Engineer: Which surface does this nanobody cover? The target is a DUF1398 domain-containing protein from Paracidobacterium acidisoli.

Target sequence: MNEATVHELIDKALAGKITFPEVLATLSRNEVESYHVDFLRNEFRYYRSNGESLVTSVPLVHDRVAPAFSAEKLDAINRKVQSGEWSFADFVRESTAAAGCAYYMVYLNGKKVRYFGRDGDEHVQYFPGSR

Starting nanobody: QVQLQESGGGLVQPGGSLRLSCAASGFAFSNAYMRWYRQAPGEEREFVAFIDPDGDIINYADSVKGRFTISRDNGKNTLYLQMNSLKPEDTAVYFCVAERWLEPPSWGQGTQVTVSS

Backbone model:
């Protein structure tokens, strides 16, 4: 998996042309076990099961990450993204400015997403049926 | 093996109603996000409706809001689309689509809906 492939996935997600489950399916086929999205640095960081890693900068468009973290707002945002009402670009905008999400980590083997606020507050979303 | 089998399509007059079903097997239906898509001849596939695994979150394309109702019965592993007030513009092949995380989407073979006078 190379930087060009990662940017293609990110661009499609921002344009609303690929869903989060489809992104995960593609990453899983490329043996990615986890990845991290950092809104304070605008960086994506990927880890493969063989120990290889890739970090890349993406010029995400969002306002300042709100100081207060809201798991309830984050869940509401995620429901709109899952339904297709909102794209990843909408998620980037709303999760930062409205929900105070500073970064999140996706664990393909662990089947969960962990979201963090600026003060270390945490919210965990499990994949459907993974508990 | 994932299987999605649509049924209930047919020929109907404008203003009529049809109910589509999609029987699912080979996966945990209750964990899947479910969608209806449609495709008219010579056109790209078009989103119609969405329902989450629990049936709590539902979304429709603007062109069908108020006329179509998506539902699911997790006990019967079946997805439904109730189509009322049908218009000639609704003529298409309708596809059931199952989406589970870490898997590519699974598509049914489709069922034809024809609305003509």
């Amino acid at each position: 998996m190379n930087e060009a492939t990662v940017h293609e996935l990110i661009d499609k997600a921002l344009a609303g042309k690929i869903t989060f489950p489809e992104v995960l399916a593609t990453l899983s086929r490329n043996e990615v076990e986890s990845y991290h999205v950092d809104f304070l640095r605008n960086e994506f960081r990927y880890y493969r099961s063989n120990g290889e890693s890739l970090v890349t900068s993406v010029p995400l468009v969002h306002d300042r990450v709100a100081p207060a973290f809201s798991a309830e707002k984050l869940d509401a945002i995620n429901r709109k993204v899952q339904s297709g009402e909102w794209s990843f670009a909408d998620f980037v905008r709303e999760s930062t400015a409205a929900a105070g999400c500073a970064y999140y980590m996706v664990y393909l083997n662990g089947k969960k997403v962990r979201y963090f606020g600026r003060d270390g507050d945490e919210h965990v979303q499990y994949f459907p049926g993974s508990r | 093996q994932v299987q999605l089998q649509e049924s209930g399509g047919g020929l109907v007059q404008p203003g009529g109603s049809l109910r589509l079903s999609c029987a699912a097997s080979g996966f945990a239906f209750s964990n899947a996000y479910m969608r209806w898509y449609r495709q008219a001849p010579g056109e790209e596939r078009e989103f119609v409706a969405f329902i989450d695994p629990d049936g709590d979150i539902i979304n429709y394309a603007d062109s069908v809001k108020g006329r179509f109702t998506i539902s699911r019965d997790n006990g019967k592993n079946t997805l439904y689309l109730q189509m009322n007030s049908l218009k000639p513009e609704d003529t298409a092949v309708y596809f059931c689509v199952a989406e589970r995380w870490l898997e590519p989407p699974s598509w049914g073979q489709g069922t034809q809906v024809t609305v003509s006078s």

Analyst: It covers helical patches around target residues P21 and Q82, plus a loop carrying F127 and P128. The nanobody's CDR3 sets W101 and L102 against a largely hydrophobic area, while CDR1 and CDR2 meet the Q82 helix. Numbering is sequential along each chain, with no antibody scheme. Every structure and outcome here is a computed prediction, not a measurement.

Engineer: What does L102→R in CDR3 do?

Analyst: It is predicted to be very harmful. The leucine rests against target L24, L108, K111 and F127, whereas the arginine variant cannot be placed reliably. A charge is probably hard to bury among those mostly nonpolar neighbours. The starting design remains the baseline.

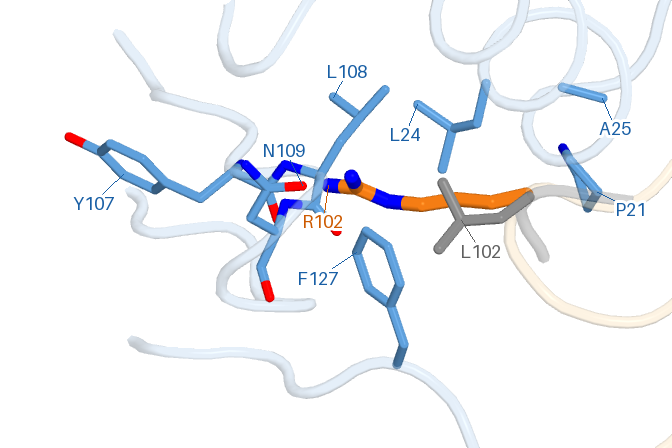
L102→R laid onto the earlier pose near target L24, L108 and F127, with the old side chain gray, the new one orange and target residues blue. Throughout, dashed lines are the polar contacts of just the one model drawn; the discussion ignores those that don't recur across predictions.

Engineer: And W101→M together with L102→W?

Analyst: That pair is far inferior by the score. W101 ordinarily lies against target F20, P21, L24, F127 and P128, but this variant has no dependable pose. Losing a ring at 101 or crowding 102 could be responsible; the effects cannot be separated.

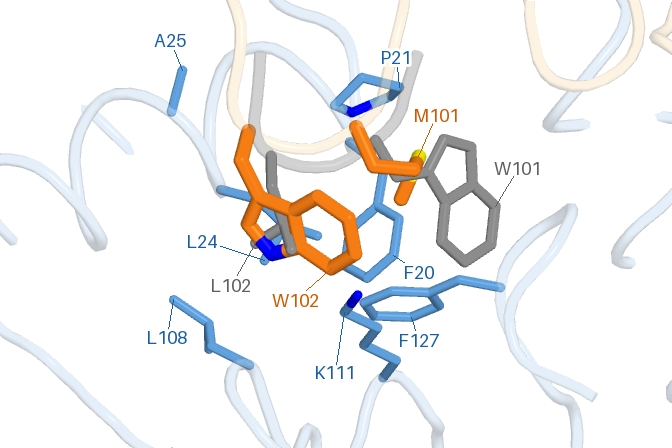
W101→M and L102→W beside target F20, P21, L24, L108 and F127.

Engineer: How does N31→H in CDR1 fare?

Analyst: The calculation disfavors it. Asparagine touches target P128, while histidine meets G129 instead. The binder's Y33 also loses its hydrogen bond to target Q82, and its E99 leaves target P21, so the cost may come from disturbing other contacts.

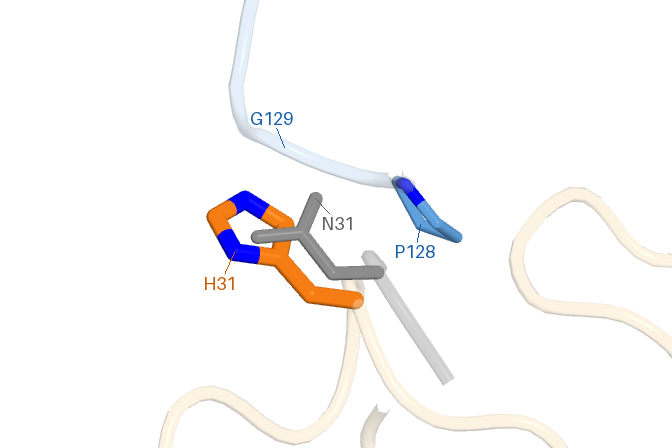
N31→H beside target P128 and G129.

Engineer: What about N59→R in CDR2?

Analyst: It is expected to help, and it joins the baseline. Asparagine only grazes target S83 and E85. Arginine lies along S83, G84 and E85 and hydrogen-bonds to the S83 backbone. Its length and hydrogen-bond donors appear to suit this spot, where a helix gives way to a loop.

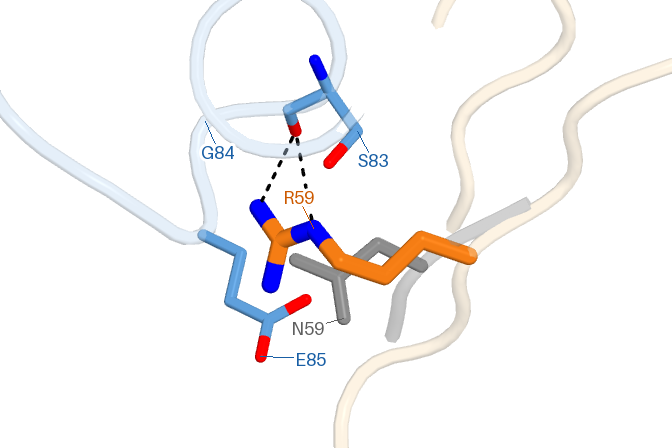
N59→R beside target S83, G84 and E85.

Engineer: What happens with P104→D in CDR3?

Analyst: That variant is superior by the score and becomes the baseline. Proline scarcely reaches target A25, whereas aspartate forms a salt bridge with R29 on the same helix. Pairing opposite charges is the likely benefit.

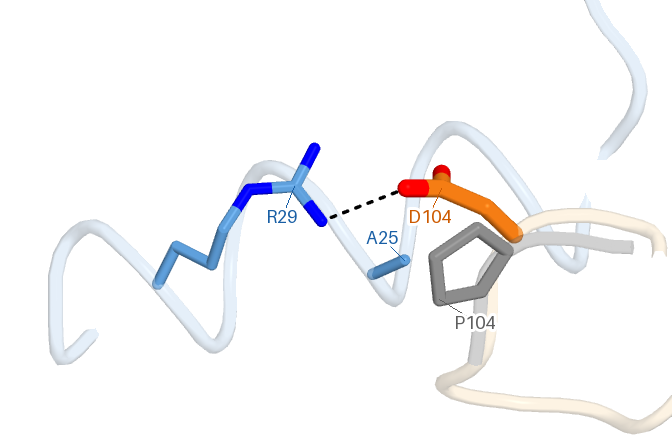
P104→D beside target A25 and R29.

Engineer: And D104→R at that same position?

Analyst: It is strongly disfavored, so aspartate stays. Arginine still touches target R29, but the salt bridge gives way to neighbouring positive charges, which presumably repel. The binder's L102 also loses contact with target K111.

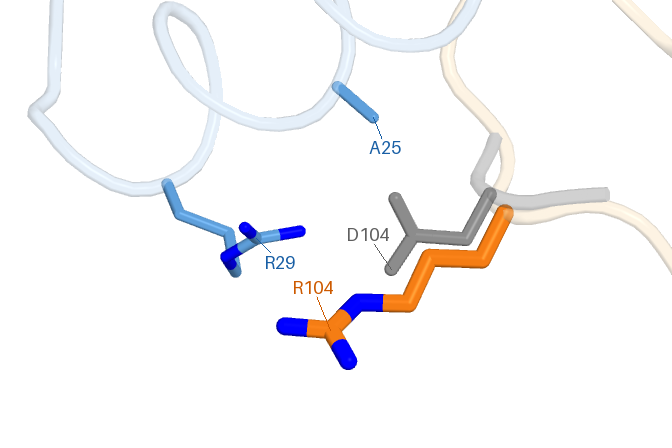
D104→R beside target A25 and R29.

Engineer: Suppose Y33→E in CDR1 comes with L102→I.

Analyst: Together they are expected to hurt badly. Glutamate keeps the hydrogen bond to target Q82 but lacks the ring's packing against Q82 and P128, while isoleucine retains leucine's partners. Elsewhere, binder R35 loses its bond to the Q82 backbone, N31 slides from target P128 to G129, and P105 leaves target E22. The missing ring is a plausible cause, though neither swap is isolated.

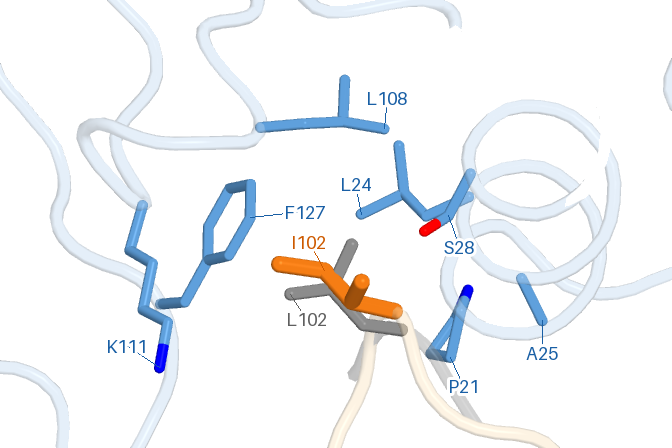
L102→I beside target L24, L108, K111 and F127.

Engineer: How about Y33→F with W101→Y?

Analyst: The calculation favors this pair, and both enter the baseline. F33 still sits against target Q82 and P128 but has no hydroxyl to bond with Q82. Y101 keeps tryptophan's contacts with target F20, P21, L24, F127 and P128, and hydrogen-bonds to Q82, which the baseline's tryptophan simply touches. In effect, that bond moves from CDR1 to CDR3 while both positions stay aromatic. Neither swap can take the credit alone.

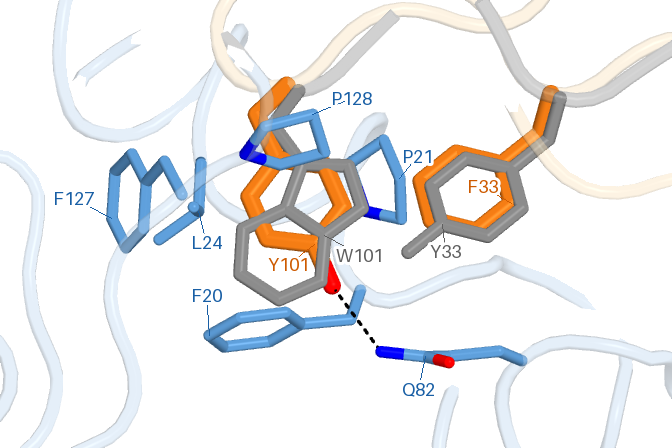
Y33→F and W101→Y among target F20, P21, L24, Q82, F127 and P128.

Engineer: What does F50→L in CDR2 give?

Analyst: It is predicted to be harmful. Phenylalanine spans target Q82 and S83, while leucine reaches only S83. Binder F33 also loses target P128, and R35 loses its bond to the Q82 backbone. The broad ring may help seat these neighbours, and it is retained.

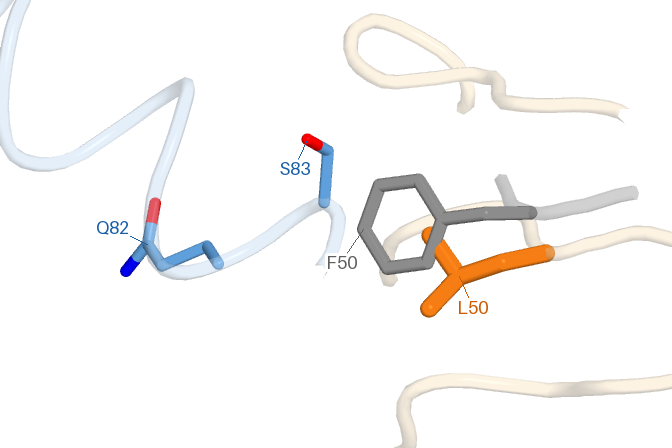
F50→L beside target Q82 and S83.

Engineer: Back at binder position 59, what about R59→K?

Analyst: Lysine is inferior by the score. It keeps the positive charge and touches target S83 and E85, but gives up G84 and the hydrogen bond to the S83 backbone. Charge alone seems insufficient.

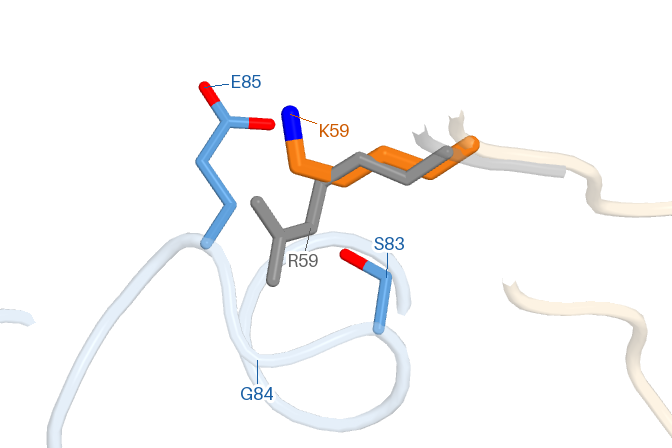
R59→K beside target S83, G84 and E85.

Engineer: And R59→Q?

Analyst: That swap is expected to hurt a great deal. Glutamine touches only target S83, without the backbone bond or the contacts with G84 and E85. It can donate hydrogen bonds, but perhaps lacks the reach here.

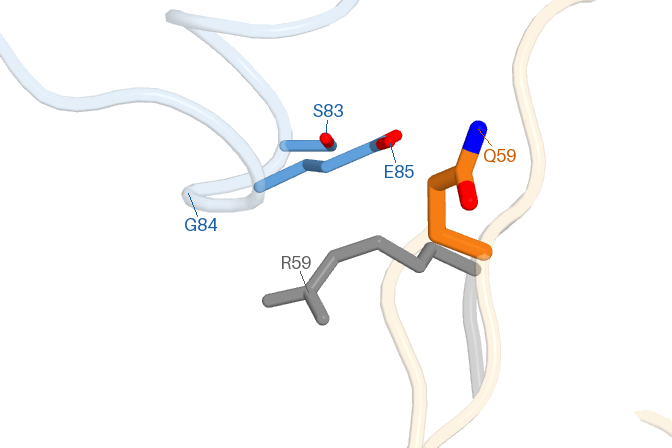
R59→Q beside target S83, G84 and E85.

Engineer: How does R59→N compare?

Analyst: Restoring the starting residue is disfavored by the calculation. Arginine's bond and packing dwindle to a light brush with target S83 and E85. The contacts do not explain why asparagine costs less than glutamine.

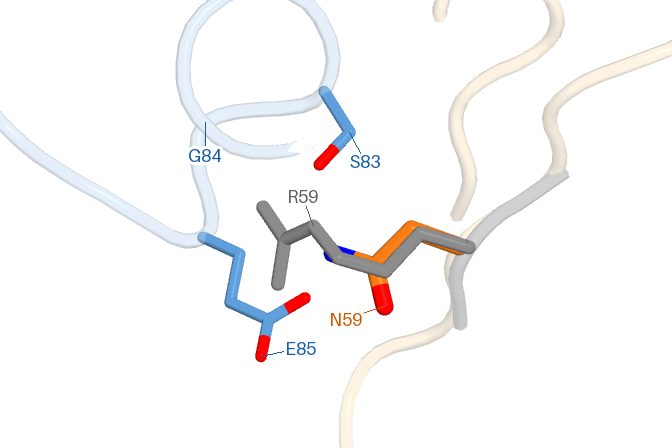
R59→N beside target S83, G84 and E85.

Engineer: What about R59→L?

Analyst: It is predicted to be harmful, so arginine stays. Leucine meets target S83 and E85 but misses G84, and its side chain cannot hydrogen-bond. Binder R35 picks up a bond to the S83 backbone, apparently without making up the loss.

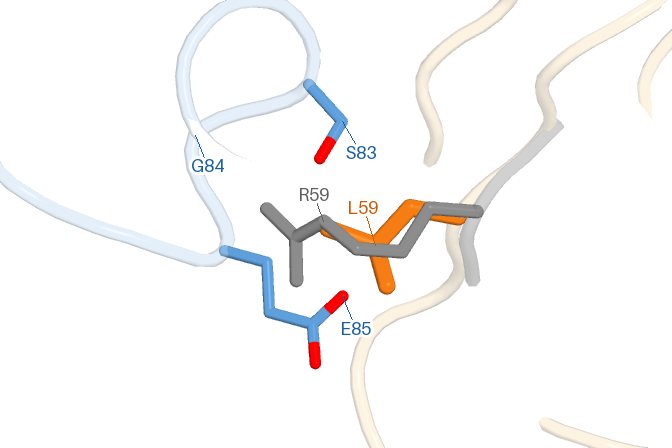
R59→L beside target S83, G84 and E85.

Engineer: What does E103→W in CDR3 do?

Analyst: The calculation strongly disfavors it. Glutamate makes only glancing contact with target P21 and A25, yet the tryptophan variant has no trustworthy placement. Such light contacts don't explain that; the bulky ring might crowd the helix or reshape CDR3.

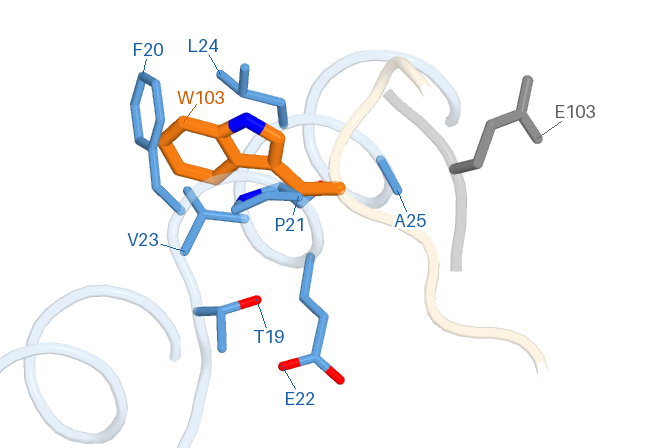
E103→W laid onto the earlier pose near target P21, E22 and A25.

Engineer: And D104→Y?

Analyst: It is far inferior by the score, and the baseline stands. Tyrosine trades the salt bridge with target R29 for contact with L24 and A25. The pose shifts, and binder R59 loses target G84. The added packing seems a poor substitute for the charge pair.

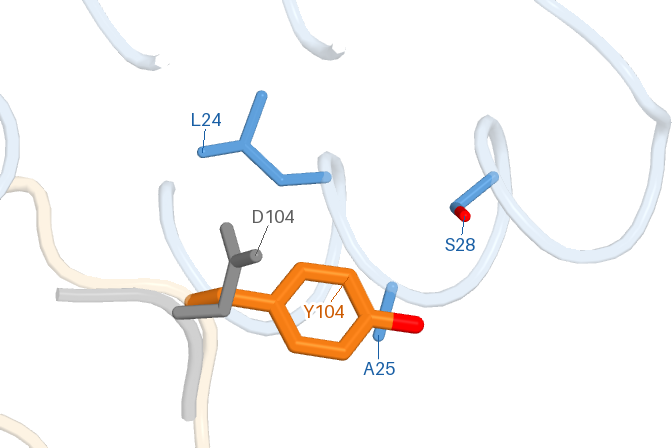
D104→Y near target L24, A25 and S28, with the old binder laid onto the new pose.

Engineer: Which design comes out best overall?

Analyst: The one carrying Y33→F, N59→R, W101→Y and P104→D. It is far superior to the start by the score, and its interface is predicted with confidence.

Final nanobody: QVQLQESGGGLVQPGGSLRLSCAASGFAFSNAFMRWYRQAPGEEREFVAFIDPDGDIIRYADSVKGRFTISRDNGKNTLYLQMNSLKPEDTAVYFCVAERYLEDPSWGQGTQVTVSS

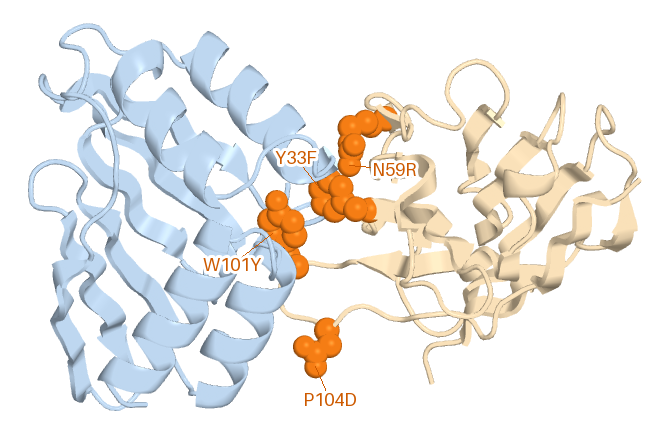
The whole final complex, with the target pale blue, the binder pale orange and side chains that differ from the start as orange spheres.

Engineer: So what does this target want from a binder?

Analyst: The predictions favor a hydrophobic centre with specific polar contacts around it. Binder Y101 and L102 cover the patch around target L24 and F127, while rings at 33 and 50 lie against target Q82, with F33 and Y101 supported only as a pair. At 59 they favor arginine, the only residue tried there that itself bonds to the target's S83 backbone. At 104 they favor aspartate, opposite target R29.

They disfavor arginine at 102, arginine or tyrosine at 104, tryptophan at 103, histidine at 31 and leucine at 50. Removing the ring at 33 or 101 also looks risky, although that evidence comes only from paired swaps.